Scientist: The binder covers a mostly helical surface, with an adjoining loop, on a reverse transcriptase from Amblyomma americanum. It is an 85-residue minibinder, and these are the sequences.

Target: MGHILQKCKRTHYERIRRHNVIAKYLAKRLREKEFEVLEEPHYSTVLGTRKPDLVIKSDDQAIILDVQVVGTRVPLEEAYQEKARKYREPSLLALVQGNSPKTPIVRSVTMSYRGVWCRESVRSLVELRLTRNDFKVMTVRCLQGGLRAFWVHQRTTSVR

Starting binder: NKKQYEFQMDLLNKFFKAVTDGVKIDEKEIEKQVKRMKKVAKGSFDEKKAKEKLRKAVSWLQSPDDNLEDLFEKELIQDLLDLFN

The two are predicted to dock like this:
Amino acid sequence: MGHILQKCKRTHYERIRRHNVIAKYLAKRLREKEFEVLEEPHYSTVLGTRKPDLVIKSDDQAIILDVQVVGTRVPLEEAYQEKARKYREPSLLALVQGNSPKTPIVRSVTMSYRGVWCRESVRSLVELRLTRNDFKVMTVRCLQGGLRAFWVHQRTTSVR
Amino acid sequence: NKKQYEFQMDLLNKFFKAVTDGVKIDEKEIEKQVKRMKKVAKGSFDEKKAKEKLRKAVSWLQSPDDNLEDLFEKELIQDLLDLFN
């Protein structure tokens, strides 16, 4: 069921909604922690346009954050690394860095559709001063979105 | 079915509100929710198993701030998606 919910056309809208709710919550909380956050900034690279979910700006070192909800059969740490590698493209990092002295850090916010967290993602967000309560909020939002997507899928397949 | 979906969404909304408002969910609320589940269940309903699933989810929801290890566990709050199995 997890991979069906992640790939079905009729659930696409609900999966995007789930993703966006989590990303917007994260942006809000980071701003409350006094971070400067850009949401969905566009970067025109030599390889095409890139739009990470969030960029935390800093005089010293920017941080790229991208939200990822994966199916239950995907090793979460592997999914984290694959997502992070995607955003470690040198042309993108150069544009995000601008005049800052350090190469940006790339972090994936990775969890399964059932709300299980990637360890590296939790460690990364704790370093940004998020708390267990923040993880509770994002987990419940993930489950709400997953349940909604599952219901949409059931309605479309039951009509036969 | 639609009534089971509506119950599960309502429960998740209550959990979300409990987290955001700092409200604790006690055994009385768990008993109330189990009674609601029984009304929308379609077959035989294992009340004891349902109660156990809800207690686990509430325990996860109310774990202390310094317990991050249960964020990696598959069987706590995640069973809310499978309540009627």

Colleague: The binder's first helix lies along the target from Lys136 to Trp151, while its later helices meet the Arg132 region and the stretch from Arg114 to Val122. All structures and binding changes here are computed from modelled interfaces, not measured. Each candidate is compared with the reference, the best design so far.

Scientist: Binder Leu12 rests on target Leu143, Gln144 and Leu147, Leu71 on Trp117, Val122 and Phe135, and Gln78 on Arg114 and Val116. How do L12H, L71M and Q78I affect recognition?

Colleague: Predicted recognition suffers. His12 keeps the same neighbours, Met71 trades Val122 for Arg132, and Ile78 loses a backbone hydrogen bond with Arg114. Polar histidine may suit the target's leucines poorly, but any of the three could be responsible.

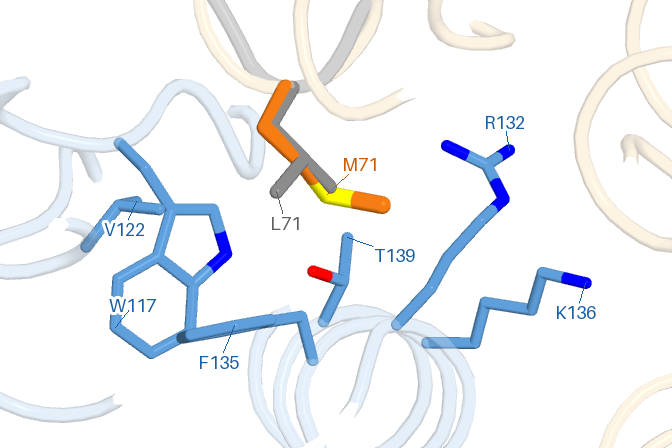
L71M near target Trp117, Val122, Arg132 and Phe135, with the old side chain gray, the new one orange and target residues blue. Only one of the repeated predictions is pictured each time, with dashes for its possible hydrogen bonds; a bond that most other predictions lack is treated as absent in the text.

Scientist: Binder Asn13 hydrogen-bonds to target Gln144, and Asp82 forms a salt bridge with Arg114. Is N13S with D82S an improvement?

Colleague: No, a large predicted regression, with no reliable placement of the binder. Serine is short and uncharged, so it plausibly weakens both polar links.

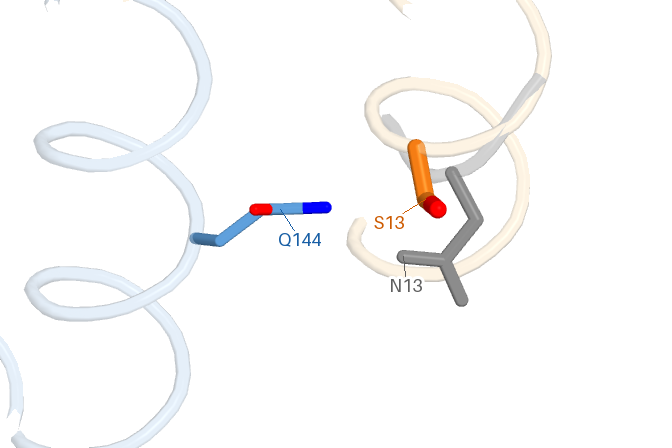
N13S beside target Gln144, with the variant laid onto the earlier pose.

Scientist: Binder Tyr5 lies against target Leu147 and Trp151, while Asp79 has no lasting contact. True or false: Y5Q and D79H, with N13G at the Gln144 contact, would boost affinity.

Colleague: False; predicted affinity goes down. Gln5 keeps Trp151 and hydrogen-bonds to Gln154 but leaves Leu147. Gly13 only grazes Gln144, His79 stays unengaged, and binder Asp82 loses its salt bridge. These losses probably outweigh the gains.

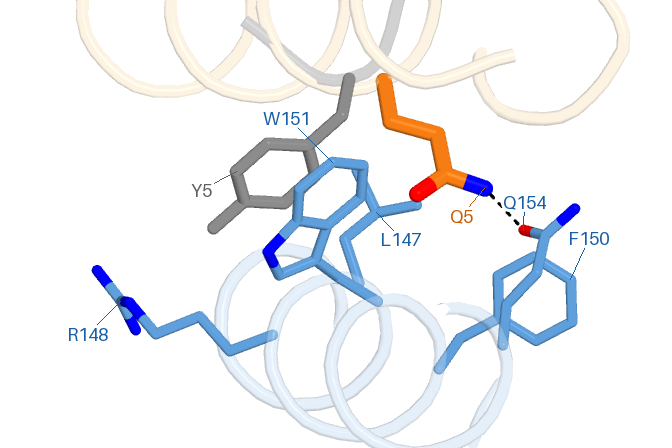
Y5Q near target Leu147, Trp151 and Gln154.

Scientist: Binder Val19 touches target Lys136, and Leu71 sits against Trp117, Val122 and Phe135, pairing its backbone with that of Trp117. What do V19Y and L71R do to recognition?

Colleague: It suffers badly in the prediction, and no dependable pose emerges. Arginine would bring positive charge into a hydrophobic patch flanked by target arginines, though the bulkier Tyr19 could also interfere.

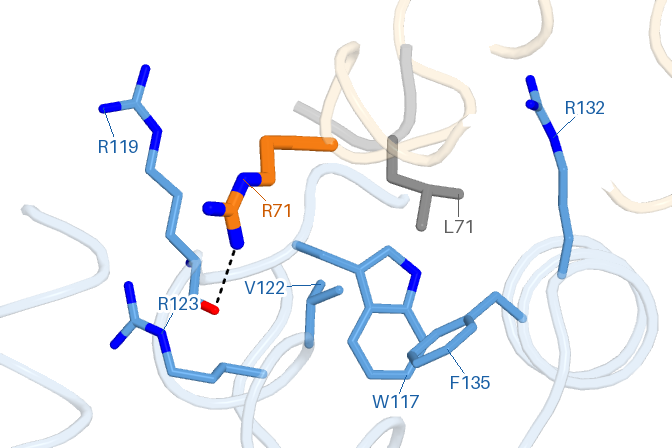
L71R near target Trp117, Val122, Arg132 and Phe135.

Scientist: Binder Gln62, in the third helix, only brushes target Lys136. Does Q62D improve binding when paired with N13S at the Gln144 contact?

Colleague: Yes, a predicted improvement, and this becomes the reference. Ser13 loses the hydrogen bond, Asp62 still only brushes Lys136, and binder Asp79 gains a salt bridge with Arg114. Extra negative charge may suit this basic surface. Since Ser13 is tolerated here, D82S looks the likelier cause of the earlier setback.

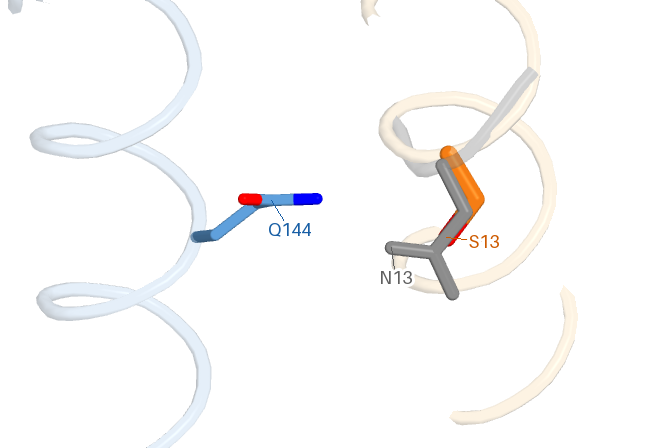
N13S beside target Gln144.

Scientist: Binder Met9 contacts target Leu147 and Arg148, and Phe72 covers Trp117, Cys118, Arg119 and Val122. True or false: M9I with F72L would raise affinity.

Colleague: False; predicted affinity falls sharply, and the binder's position becomes uncertain. Both residues stay hydrophobic, so shape may matter, but without a trustworthy pose the cause is unresolved.

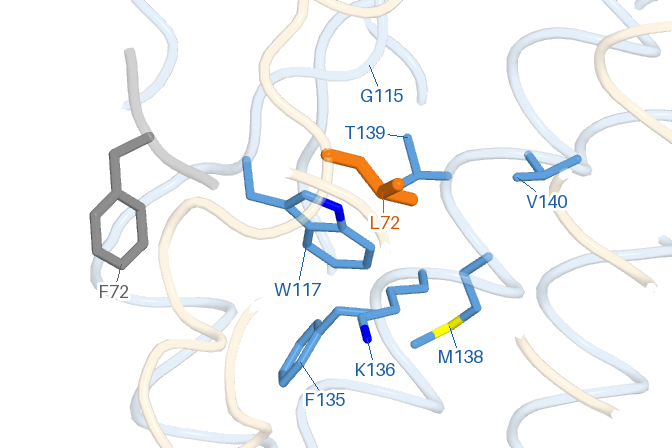
F72L, laid onto the earlier pose, with target Trp117, Phe135 and Thr139.

Scientist: Binder Ser13 skims target Gln144, Phe16 lies on Val137, Val140 and Arg141, and Phe72 covers the Trp117 patch. Help me understand the effect of S13N, F16D and F72Y.

Colleague: Predicted recognition improves, making this the reference, with Asp62 carried along. Asn13 restores its hydrogen bond, Asp16 forms a salt bridge with Arg141, and Tyr72 keeps the old ring's contacts. Binder Phe15 now meets Val140, perhaps replacing some lost hydrophobic cover. The credit cannot be divided among the substitutions.

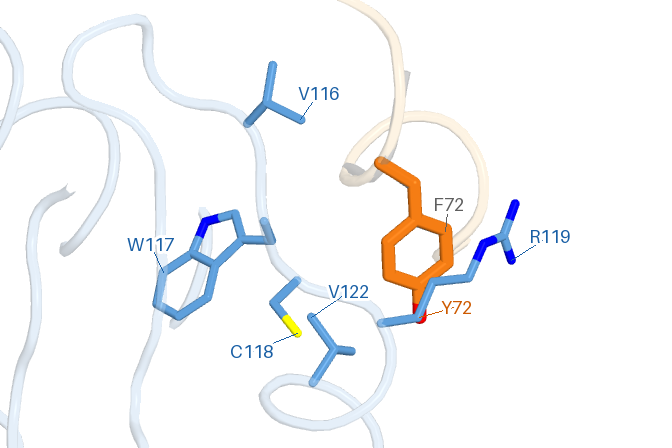
F72Y against target Trp117, Cys118, Arg119 and Val122.

Scientist: Binder Tyr72 now covers that patch, Glu73 grazes target Val116, and Ile77 contacts Leu143. Do Y72E, E73K and I77T make a better binder?

Colleague: No, a predicted regression. Glu72 bridges to Arg119 but gives up the rest of the patch, Lys73 remains peripheral, and Thr77 leaves Leu143 to bond with the Arg114 backbone. Binder Glu69 and Asp79 lose their salt bridges too, so the new polar links apparently fail to compensate.

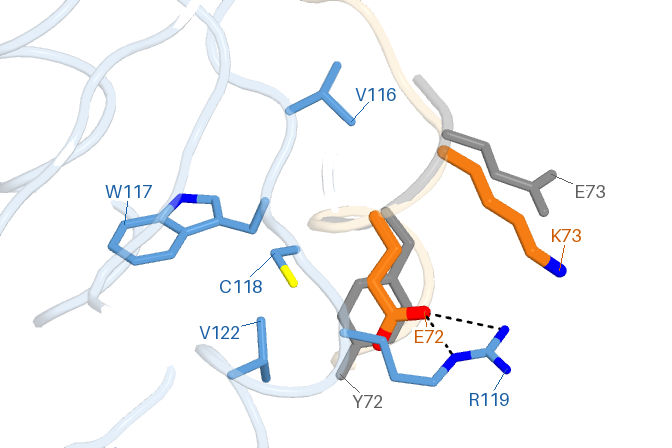
Y72E and E73K near target Val116, Trp117 and Arg119.

Scientist: Binder Glu75 and Asp79 both form salt bridges with target Arg114. True or false: E75D with D79H would boost affinity.

Colleague: False; predicted affinity stays about level, and the reference stands. Neither new residue holds a lasting contact. Binder Asp82 may suffice for Arg114, and Asp16 picks up contacts, including a hydrogen bond to Gln144, that could offset the loss.

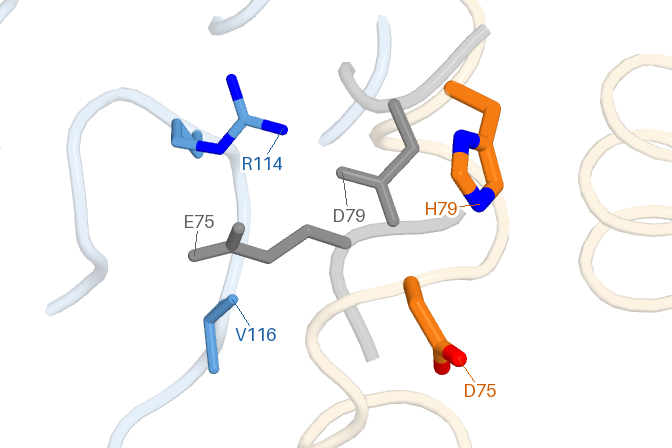
E75D and D79H near target Arg114 and Val116.

Scientist: Binder Asp16 pairs with target Arg141, Leu61 makes a backbone hydrogen bond with Lys136, and Ile77 touches Leu143. How does recognition respond to D16E, L61M and I77Q?

Colleague: It is predicted to suffer. Glu16 keeps the salt bridge and adds a bond to Gln144, and Met61 keeps the backbone bond. Gln77 leaves Leu143 for the backbone of Gly115 and Val116, while binder Leu12 and Phe15 lose hydrophobic contacts. As with threonine, a polar residue at 77 may give up useful packing.

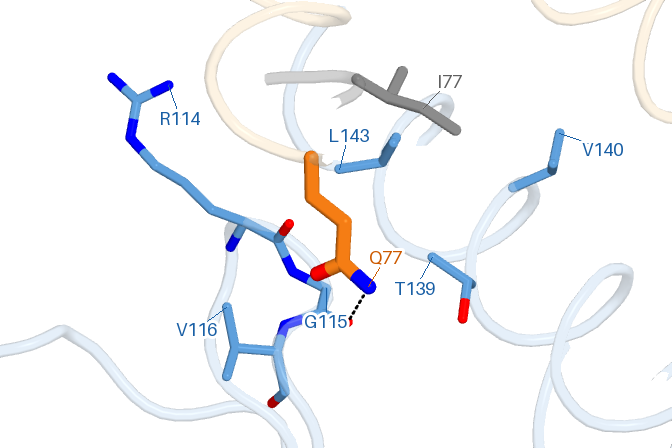
I77Q near target Gly115, Val116 and Leu143.

Scientist: Binder Leu12 sits on the target's Leu143 and Leu147, Leu61 bonds to Lys136, and Tyr72 spans Trp117 to Val122. Are L12M, L61Y and Y72A an improvement?

Colleague: No, a large predicted regression. Met12 trades Leu147 for Val140, Tyr61 adds packing against Lys136, and Ala72 retains only Arg119. Binder Ser63 also loses its bond to Lys136. Poorer packing at two separate patches is a plausible explanation.

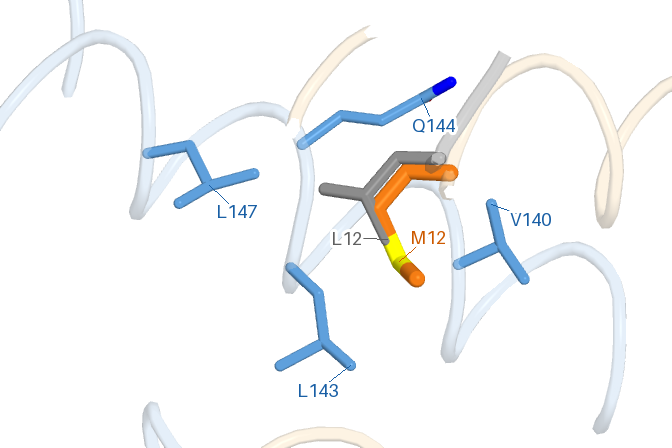
L12M among target Val140, Leu143, Gln144 and Leu147.

Scientist: Binder Gln8 contacts target Leu147, Asp65 lies just beside Arg132 and Asn133, and Glu75 contacts Val116 and bridges to Arg114. True or false: Q8Y, D65L and E75L would strengthen binding.

Colleague: False; predicted affinity drops steeply. Tyr8 and Leu65 scarcely reach the target, Leu75 moves to Thr139, and binder Asp79 loses Arg114. Losing both Arg114 bridges was tolerated earlier, so removing two negative charges near a basic surface, or adding Tyr8, may matter more.

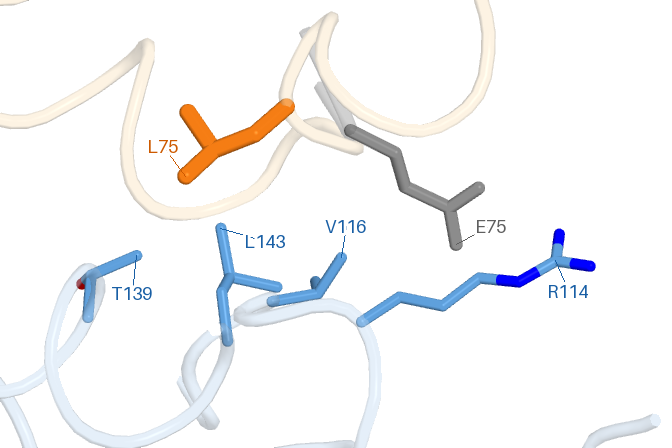
E75L near target Arg114, Val116 and Thr139.

Scientist: Binder Lys2 rests on target Trp151, Asp16 pairs with Arg141, and Tyr72 covers the Trp117 patch. I wonder what K2L, D16E and Y72S do to recognition.

Colleague: It looks essentially the same in the prediction, so the reference stays. Leu2 keeps Trp151, and Glu16 engages both Arg141 and Gln144. Ser72 touches Arg119 and hydrogen-bonds to the Trp117 backbone, while binder Leu68 reaches Val122. The ring therefore seems dispensable when other contacts compensate.

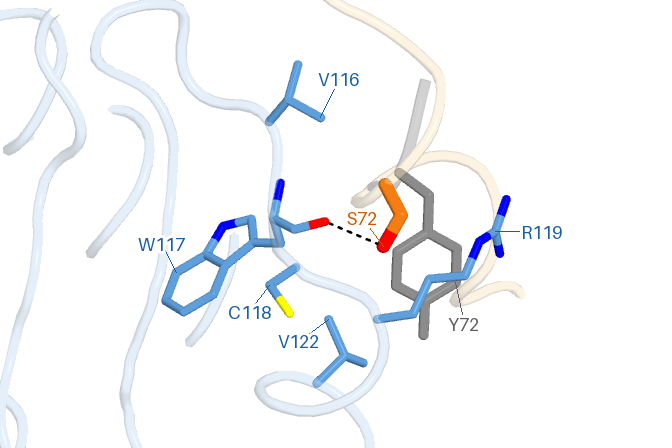
Y72S near target Trp117, Arg119 and Val122.

Scientist: Binder Asp16 has that bridge to target Arg141, and Asp62 sits at the edge of Lys136. Does D16A with D62M improve binding?

Colleague: No, a predicted regression. Ala16 loses the bridge, Met62 remains marginal, and binder Leu12 and Phe15 slip off Leu147 and Val140. This fits a preference for acidic residues here, without showing which matters more.

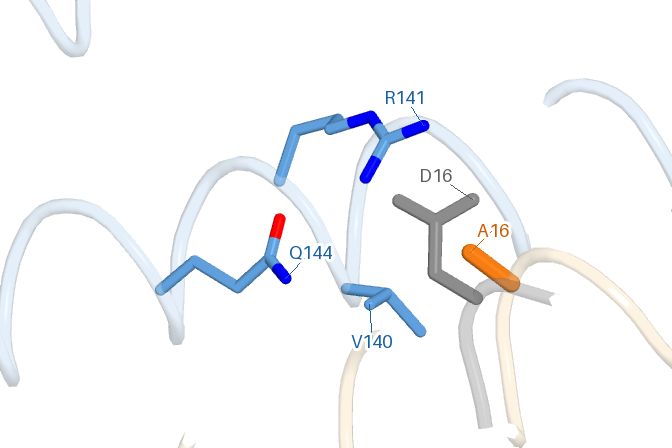
D16A near target Val140, Arg141 and Gln144.

Scientist: Binder Leu61 and Asn67 make backbone hydrogen bonds with target Lys136 and Arg132, respectively, and Glu69 bridges to Arg119. True or false: L61H, N67E and E69S would boost affinity.

Colleague: False; predicted affinity goes down. Glu67 keeps its bond, but His61 loses its own and Ser69 disengages. Binder Tyr72 also leaves Trp117 and Cys118, suggesting that this whole section sits less snugly.

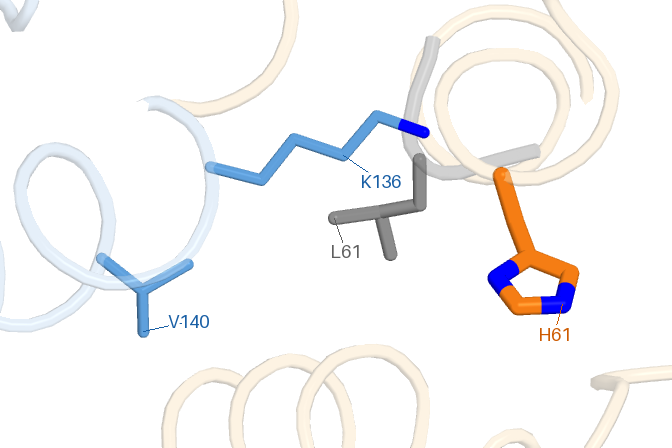
L61H near target Lys136 and Val140.

Scientist: Binder Pro64, in a loop, grazes target Arg132, and Asp79 pairs with Arg114. What effect do P64T and D79S have on recognition?

Colleague: Predicted recognition is essentially unchanged, so neither is kept. Both new residues lack lasting contacts, but binder Asp65 gains a salt bridge to Arg132. Again the Asp79 bridge looks expendable, probably because other acids attend Arg114.

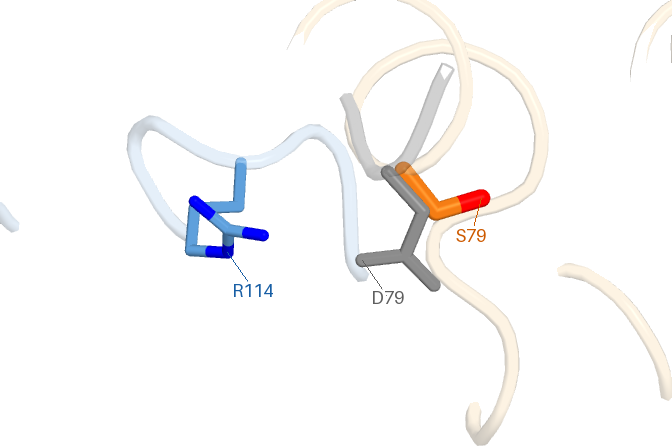
D79S beside target Arg114.

Scientist: Binder Leu12 nestles against target Leu143, Gln144 and Leu147, and Glu69 reaches Arg119. Is L12R with E69D an improvement?

Colleague: No, a large predicted regression, and the pose shifts. Arg12 ends up near target Arg17 and Arg148, while the shorter Asp69 loses Arg119. Replacing hydrophobic packing with repulsion between like charges probably contributes.

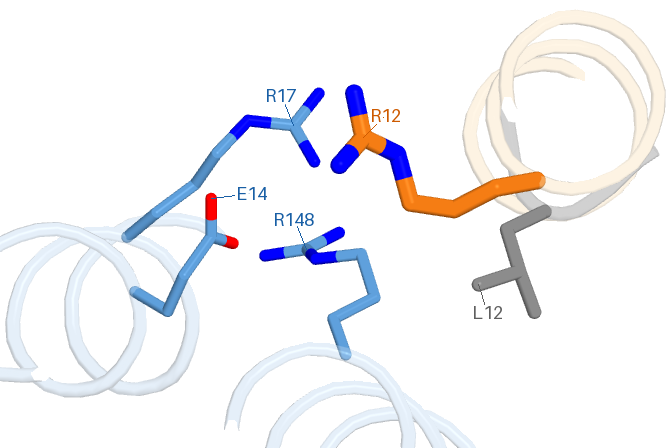
L12R near target Glu14, Arg17 and Arg148, with the old binder laid onto the new pose.

Scientist: Which design comes out best overall?

Colleague: The one carrying F16D, Q62D and F72Y, with Asn13 restored. It is predicted to bind far better than the start, and its modelled interface is confident.

Final binder: NKKQYEFQMDLLNKFDKAVTDGVKIDEKEIEKQVKRMKKVAKGSFDEKKAKEKLRKAVSWLDSPDDNLEDLYEKELIQDLLDLFN

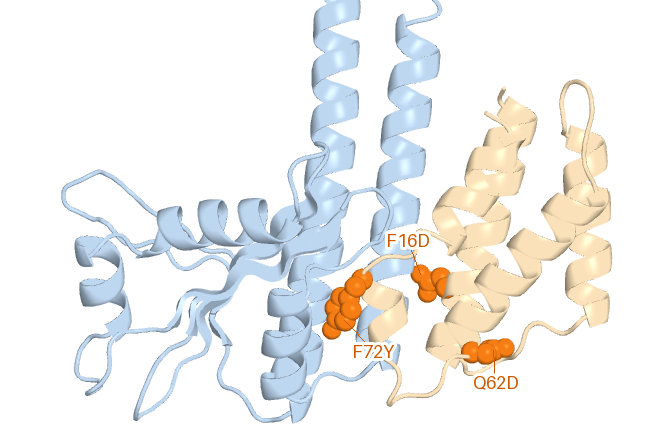
The final complex, with the target pale blue, the binder pale orange and side chains that differ from the start as orange spheres.

Scientist: What does this target want from a binder?

Colleague: The predictions favor hydrophobic packing bordered by negative charge, though substitutions came in groups, so individual roles are inferred. Binder Tyr5, Met9, Leu12 and Ile77 cover the target's Leu143, Leu147 and Trp151 face, and Leu71 fits the patch around Trp117, Val122 and Phe135. Tyrosine suits neighbouring position 72, although serine can serve in some company.

They also favor an acid at binder position 16 for target Arg141, the full reach of Glu69 for Arg119, Asp70 for Arg132 and Asp82 for Arg114, with Asp62 near Lys136. Asn13 supplies a hydrogen bond to Gln144, and binder Trp60, Leu61 and Ser63 hold Arg132 and Lys136 through backbone bonds. The salt bridges from positions 75 and 79 appear optional.

The changes to avoid, on these predictions, are arginine at binder position 12 or 71, polar residues at 77, and swapping several acids for neutral side chains. Even exchanging one hydrophobic residue for another deserves caution at 9, 12 and 71.